Engineer: The target is an alkylhydroperoxidase AhpD family core domain-containing protein from Actinomycetes: MEPRLAFTETEFAKQYYKNMLANEKLFHEGPVAHRTMELVKLRASQINGCGYCVDMHYKDAVHGGEDPERLNLVTVWREAPAFTDEERAALALAEESARLADNPHGVTDETWEGVRKHFDDEQIAALVAMCAQINAWNRINVTLRNPAGFYDPATKAARYRNHDKA

The starting design is a 75-residue minibinder: SLEEVYDAQFLILAMHFRFQDEPRTGKGSGATDEEKDRFYELAAEFWAVYDADPNNEERLTAIAAQLKAAAERLR

A model of the two together, with the target as the first chain:
């Protein structure tokens, strides 16, 4: 799969991404645990079919110490005991926020009540904003057909060398 | 400055796509493996510092300047 546009070679993308990266710093410093935010990013990316994003967020989570077996169960989190009730509330929000077109009620009252039970107002603001931001990243990468599988979490860039000796 | 830090983050992202597309576009094809290695060593250092404290502007700005200089060699 070849990318549709050298998007990051444009001046518009430079300015646009710098604003999005400032938002990423806000989330990094924000009141929601990094572990929970990674689950939200990964799940939304799976629903939106953003392979570039799934590759990144899986690898970032593992690089940060997350259990790969737990991450493998994110797609089926309802059936897995590996997630806390707090994490399940965040995952439910991530799913419904990524499926607005498919759900006539948007984010359900049940999901909202779960979020209210586990998070305070500052945390909820951060989670809602993260859901919007990850969907924006997903749409950019899917539209441009940016390929999956090359992300290196240490550099936050693609591997440029073939590690065929592995 | 904070702007230089964000410029560095974008630069790492842009070089990612440039090298991924190099067979198609030829951009970056004049760089040696050593020059590419230097850039990615700096990127790893940048993100290690950032992940520890994204407000460490003095260290992040110093690495950002080195990233910018390294990227100019990669064309």

Where do they meet?

Analyst: The binder's first helix lies against the target's Thr8, Tyr17, Lys18 and Tyr52. Its second helix follows a target loop around Thr155 to Arg161, and the binder loop after it reaches the target's Lys25, His28 and Glu29. All structures and binding outcomes here are computed, and none has been measured.

Engineer: Does changing the binder's lysine 36 to tyrosine do anything to predicted binding?

Analyst: Yes, it strengthens it. Lys36, in the second helix, only grazes the target's Tyr160, whereas Tyr36 packs against it, probably because a ring offers a broader surface. The binder's Ile12 and Pro23 also gain contacts. This becomes the parent sequence, the design that new substitutions are made on and compared with.

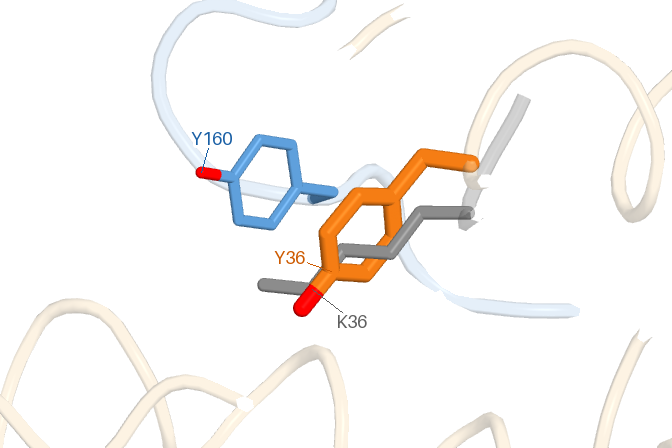
Lysine 36 to tyrosine beside the target's Tyr160, with the old side chain gray, the new one orange and target residues blue. Each close-up shows one of several predicted models, with close polar atoms joined by dashes; some don't hold up in repeat predictions, and the text doesn't count them.

Engineer: Is proline 54 to glutamate tolerated without loss of affinity?

Analyst: No, predicted affinity is lost. Both residues sit against the target's Lys25, His28 and Glu29. Glutamate adds a hydrogen bond to His28 but brings its negative charge near Glu29. That repulsion, or losing proline's rigidity in this loop, may outweigh the new bond. The parent sequence stays.

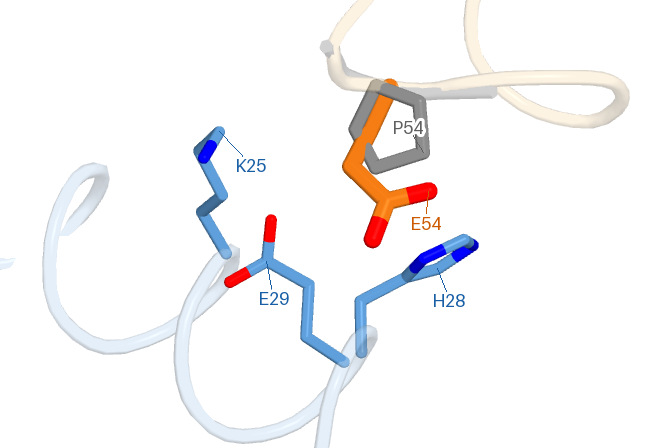
Proline 54 to glutamate, with the target's Lys25, His28 and Glu29.

Engineer: Do arginine 18 to threonine and tyrosine 50 to arginine together leave affinity intact?

Analyst: No, modelled affinity drops sharply. In the first helix, Thr18 loses arginine's salt bridge to the target's Glu9. In the second, Arg50 gives up tyrosine's packing on the target's Lys25 and His28 and only brushes Lys156. The binder also shifts position. Either substitution could be responsible, and neither is kept.

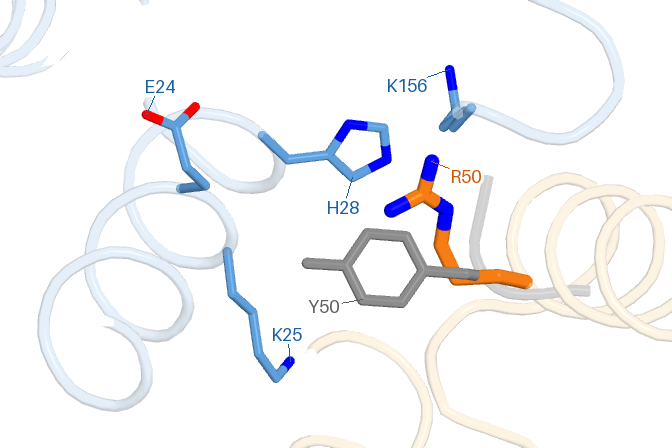
Tyrosine 50 to arginine, with the target's Glu24, Lys25, His28 and Lys156.

Engineer: Does isoleucine 12 to valine affect binding at all?

Analyst: Not really, it's predicted to be neutral. Both side chains pack from the first helix onto the target's Lys156, so the smaller one seems sufficient. A hydrogen bond from the binder's Asp37 to the target's His163 disappears at no evident cost. The parent sequence keeps Ile12.

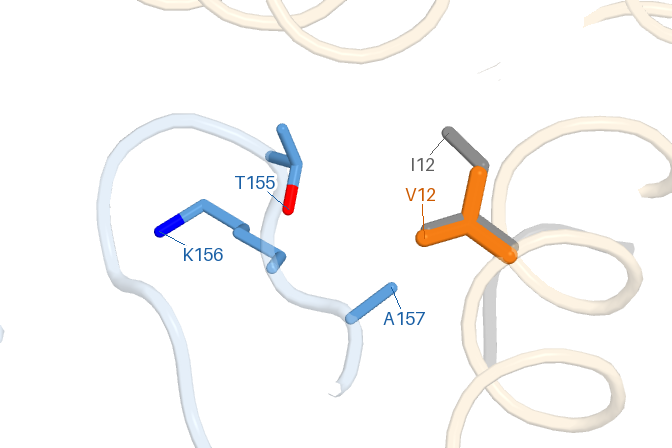
Isoleucine 12 to valine, with the target's Thr155, Lys156 and Ala157.

Engineer: Is arginine 18 to tyrosine tolerated on its own?

Analyst: No, computed affinity falls. Tyrosine packs on the target's Glu9 but cannot replace the salt bridge, and the binder shifts. As with threonine, removing the positive charge accompanies a changed pose, suggesting that the charge pair helps position the helix. Arg18 stays.

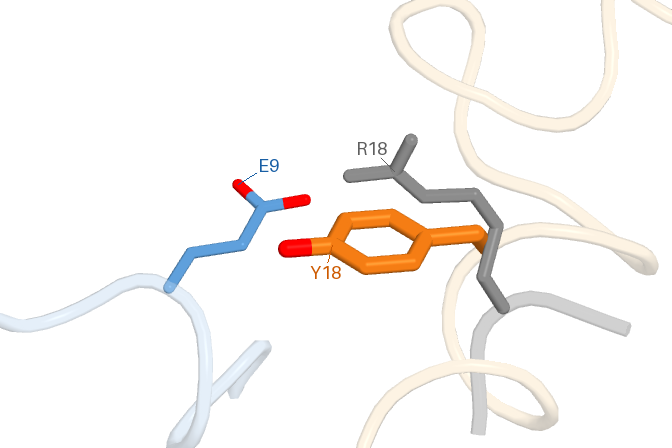
Arginine 18 to tyrosine, with the target's Glu9.

Engineer: Does phenylalanine 17 to leucine leave affinity intact?

Analyst: No, it's expected to drop. Phe17, in the first helix, spans the target's Thr8, Tyr52 and Asn146. Leucine no longer reaches Thr8, and the neighboring Arg18 loses its salt bridge. The larger ring probably fills this space better, and it stays.

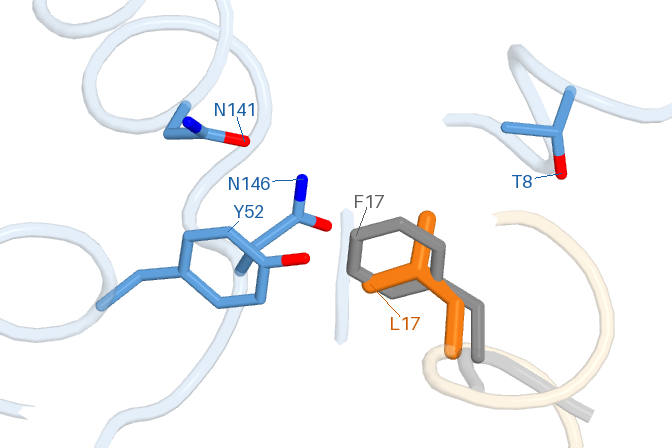
Phenylalanine 17 to leucine, with the target's Thr8, Tyr52, Asn141 and Asn146.

Engineer: Do tyrosine 6 to arginine and alanine 43 to aspartate do anything to binding?

Analyst: Yes, they weaken it in the prediction. Position 6, early in the first helix, still packs on the target's Lys18, Leu21 and Ala22, and position 43, in the second, on its Thr155. Packing is lost at the binder's Ile12, His16 and Gln20, but the contacts don't show why. Both substitutions are dropped.

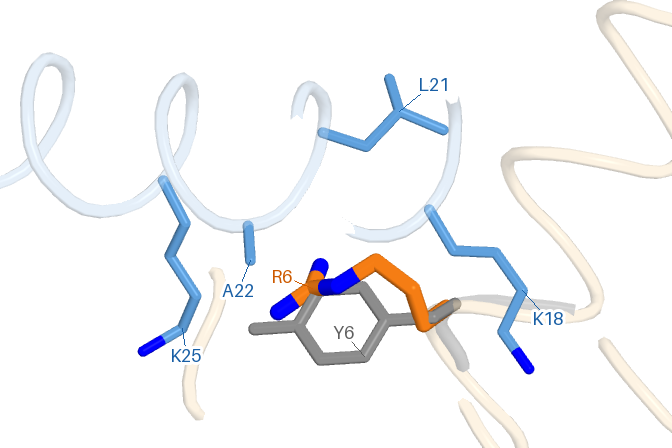
Tyrosine 6 to arginine, with the target's Lys18, Leu21, Ala22 and Lys25.

Engineer: Are isoleucine 12 to aspartate and tryptophan 47 to tyrosine tolerated together?

Analyst: No, much of the predicted affinity is lost. Asp12 stops packing on the target's Lys156. Tyr47, in the second helix, still rests on the target's Thr155 and Lys156 but lacks tryptophan's hydrogen bond to the Thr155 backbone. Both changes plausibly loosen the hold on this loop, despite a new salt bridge from the binder's Asp51 to Lys156. Neither is kept.

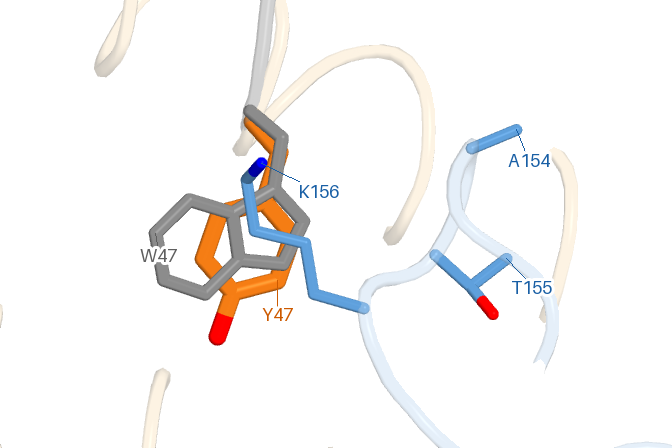
Tryptophan 47 to tyrosine, with the target's Ala154, Thr155 and Lys156.

Engineer: Do phenylalanine 10 to tyrosine and glutamate 22 to aspartate, both in the first helix, leave affinity intact?

Analyst: No, modelled affinity drops. Tyr10 keeps the packing on the target's Thr8, Ala13, Lys14 and Tyr17 and adds backbone hydrogen bonds to Thr8 and Lys14. Asp22 loses a faint contact with the target's Arg161. The binder shifts, and its His16 loses a hydrogen bond to the backbone of the target's Ala158. Accommodating the hydroxyl might cause that, but the pair can't be separated. The parent sequence stands.

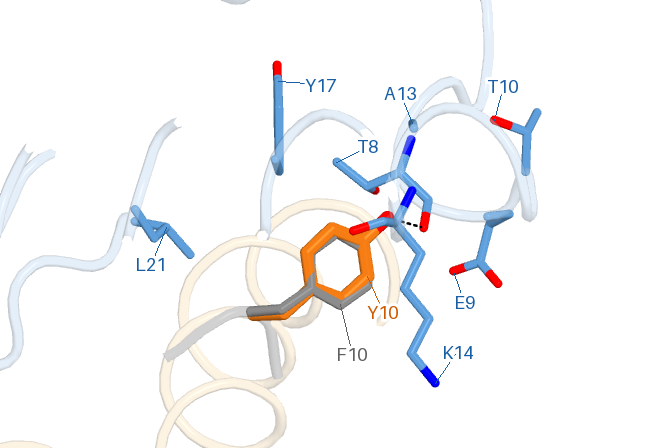
Phenylalanine 10 to tyrosine, with target residues including Thr8, Ala13, Lys14 and Tyr17.

Engineer: Do phenylalanine 19 to valine and asparagine 55 to lysine change binding?

Analyst: Yes, they're predicted to weaken it. Val19, in the first helix, hardly reaches the target's Ala158, where the ring packs. Lys55, in the loop, touches the target's Glu29 but loses asparagine's hydrogen bonds to it and to Lys25. Either loss could matter, and both substitutions are discarded.

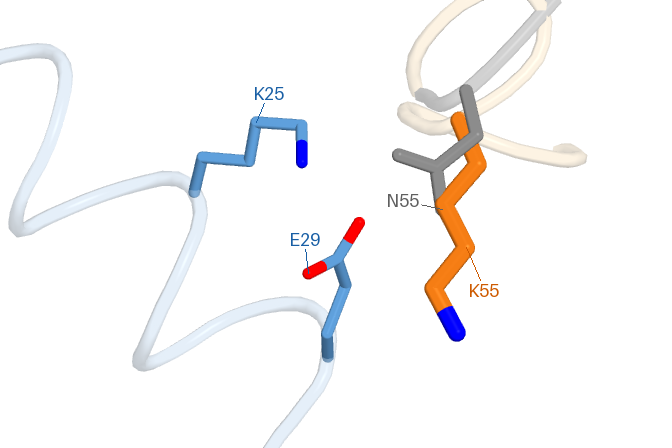
Asparagine 55 to lysine, with the target's Lys25 and Glu29.

Engineer: Is aspartate 37 to tyrosine tolerated alongside tyrosine 50 to arginine?

Analyst: No, computed affinity falls steeply. Tyr37, in the second helix, gives up aspartate's packing and hydrogen bond with the target's His163. Arg50 keeps contact with the target's His28 but loses Lys25 and puts positive charge near Lys156. Arg50 now features in two large losses, which makes it suspect, though it isn't tested alone. The parent sequence is unchanged.

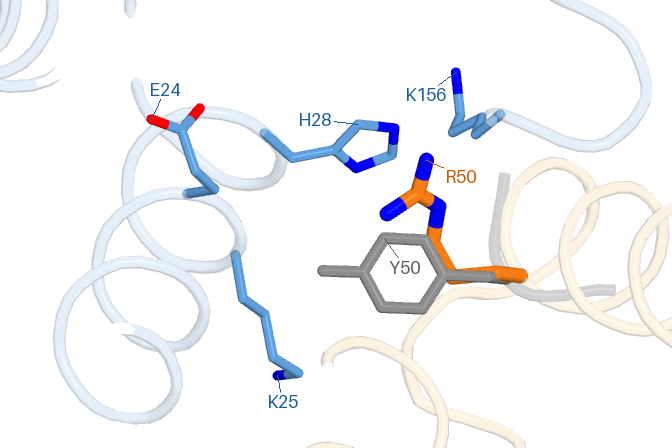
Tyrosine 50 to arginine, with the target's Glu24, Lys25, His28 and Lys156.

Engineer: Do tyrosine 40 to lysine and glutamate 72 to aspartate leave affinity intact?

Analyst: Predicted affinity actually increases. Tyr40, in the second helix, packs on the target's Thr155, Tyr160 and His163 and hydrogen bonds to the backbone of Ala158 and Tyr160. Lys40 trades all that for a hydrogen bond to the Arg159 backbone. Meanwhile the binder's His16 gains the target's Phe150, and its Phe19 packs on Arg161 and forms a backbone hydrogen bond with Asn162. Removing the ring may let the target's loop settle differently. Position 72, in the third helix, has no steady target contact either way, but its contribution can't be excluded. Both substitutions enter the parent sequence.

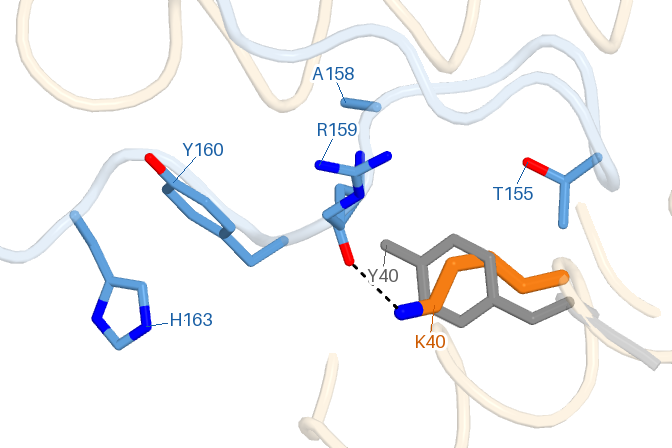
Tyrosine 40 to lysine, with the target's Thr155, Ala158, Arg159, Tyr160 and His163.

Engineer: Do phenylalanine 19 to isoleucine and proline 23 to lysine do anything to binding?

Analyst: Yes, they weaken modelled binding. Ile19 packs on the target's Ala158 and Tyr160 instead of holding Arg161 and Asn162. Lys23, further along the first helix, only skims the loop, where proline packs on Asn162. The pair seems to undo the new loop contacts and isn't carried forward.

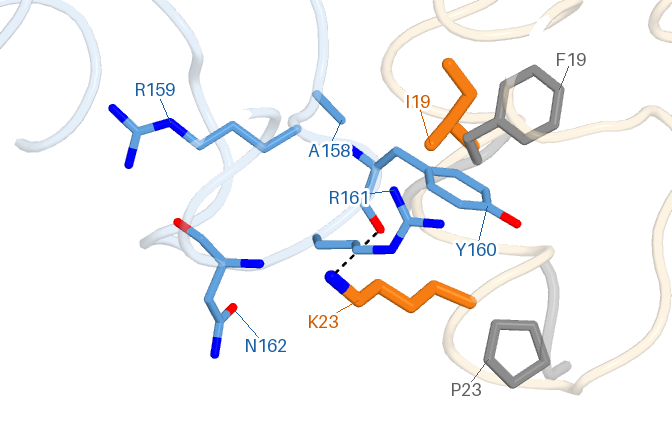
Phenylalanine 19 to isoleucine and proline 23 to lysine, with the old binder laid onto the new pose beside the target's Ala158 to Asn162.

Engineer: Are phenylalanine 17 to glutamine and glutamine 20 to methionine tolerated?

Analyst: No, the expected loss is large. Gln17 hydrogen bonds to the target's Asn146 but gives up the ring's packing, consistent with the leucine round. Met20, a helical turn away, packs on the target's Tyr52, Asn146 and Pro147 but loses Phe150 and the backbone hydrogen bond to Asn162. Both may contribute, and neither is kept.

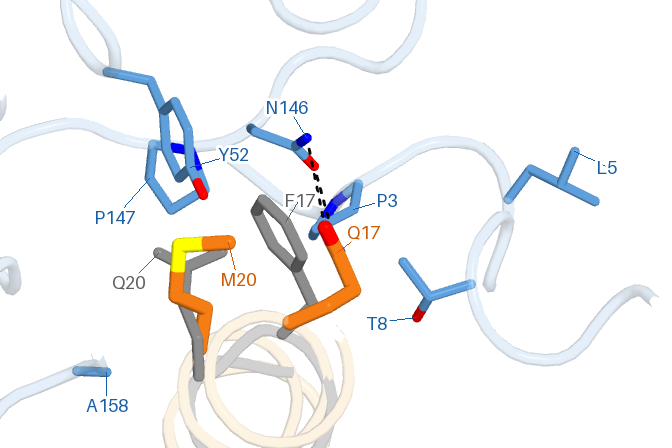
Phenylalanine 17 to glutamine and glutamine 20 to methionine, with target residues including Thr8, Tyr52, Asn146 and Pro147.

Engineer: Do glutamine 9 to methionine and arginine 24 to isoleucine, both in the first helix, leave affinity intact?

Analyst: No, predicted affinity drops a long way. Met9 turns a faint contact with the target's Leu21 into packing. Ile24, however, loses arginine's packing on the target's Glu2 and hydrogen bond to the Pro3 backbone, and the binder's Phe19 lets go of the target's loop. Losing Arg24 is the likelier cause, though it isn't isolated. The parent sequence stays.

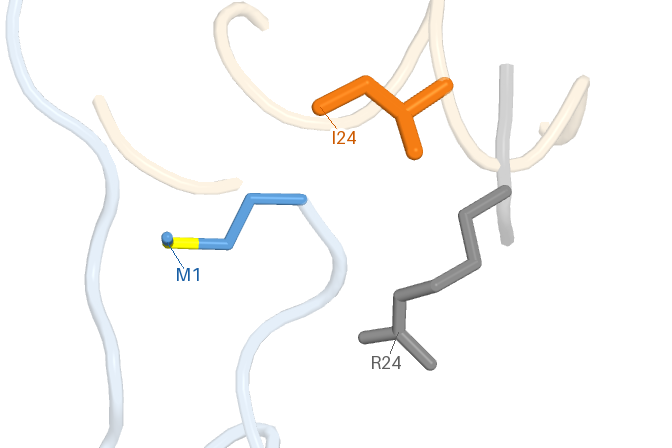
Arginine 24 to isoleucine, with the old binder laid onto the new pose and the target's Met1.

Engineer: Does aspartate 33 to glutamate do anything to binding?

Analyst: Yes, it greatly weakens computed binding. Asp33, in the second helix, forms a salt bridge with the target's Arg161. Glutamate loses it and lies near the target's negative Asp164, while the binder's Gly28 and Phe19 lose backbone hydrogen bonds to that loop. One extra methylene apparently misplaces the charge. Asp33 stays.

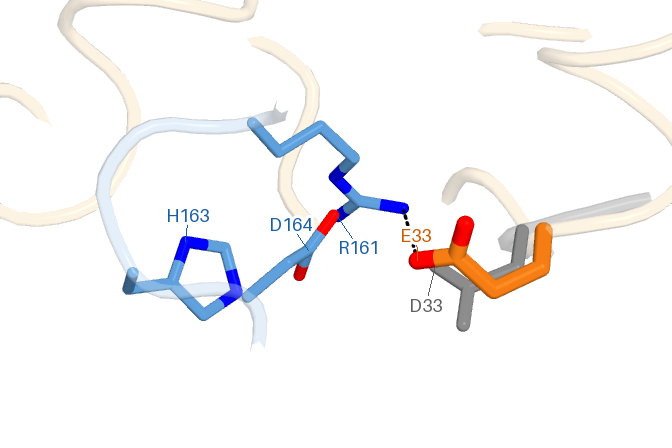
Aspartate 33 to glutamate, with the target's Arg161, His163 and Asp164.

Engineer: Which design is best overall?

Analyst: The one carrying lysine 36 to tyrosine, tyrosine 40 to lysine and glutamate 72 to aspartate. It is predicted to bind far better than the start, with a confidently modelled interface: SLEEVYDAQFLILAMHFRFQDEPRTGKGSGATDEEYDRFKELAAEFWAVYDADPNNEERLTAIAAQLKAAADRLR

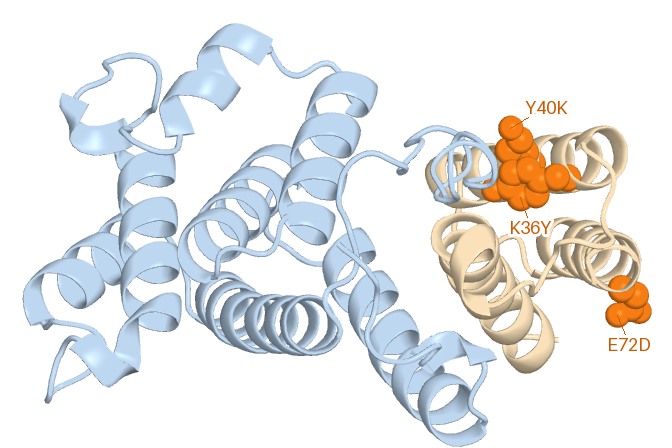
The final complex, with the target pale blue, the binder pale orange and side chains that differ from the start as orange spheres.

Engineer: What does this target want from a binder?

Analyst: The predictions favor a first helix with nonpolar packing from Tyr6, Phe10, Leu13 and especially Phe17, and isoleucine or valine at 12. Charge pairs flank it: the binder's Glu3 and Asp7 meet the target's Lys18, and its Arg18 meets Glu9.

Along the target's loop from Thr155 to Asn162, they favor the short acid Asp33 and an aromatic Tyr36, which in the final design packs on Arg161. The binder's His16, Phe19, Gln20, Lys40 and Trp47 hydrogen bond to this loop, while Arg24 and Asn55 add polar contacts at the edges. Support for these comes from modelled contacts and paired substitutions, so it is less direct.

The predictions argue against shrinking Phe17, removing Arg18's charge, lengthening Asp33, or placing like charges together, as at position 54 near the target's Glu29 and possibly position 50 near its Lys156. A new contact seems to help only when the surrounding interface holds.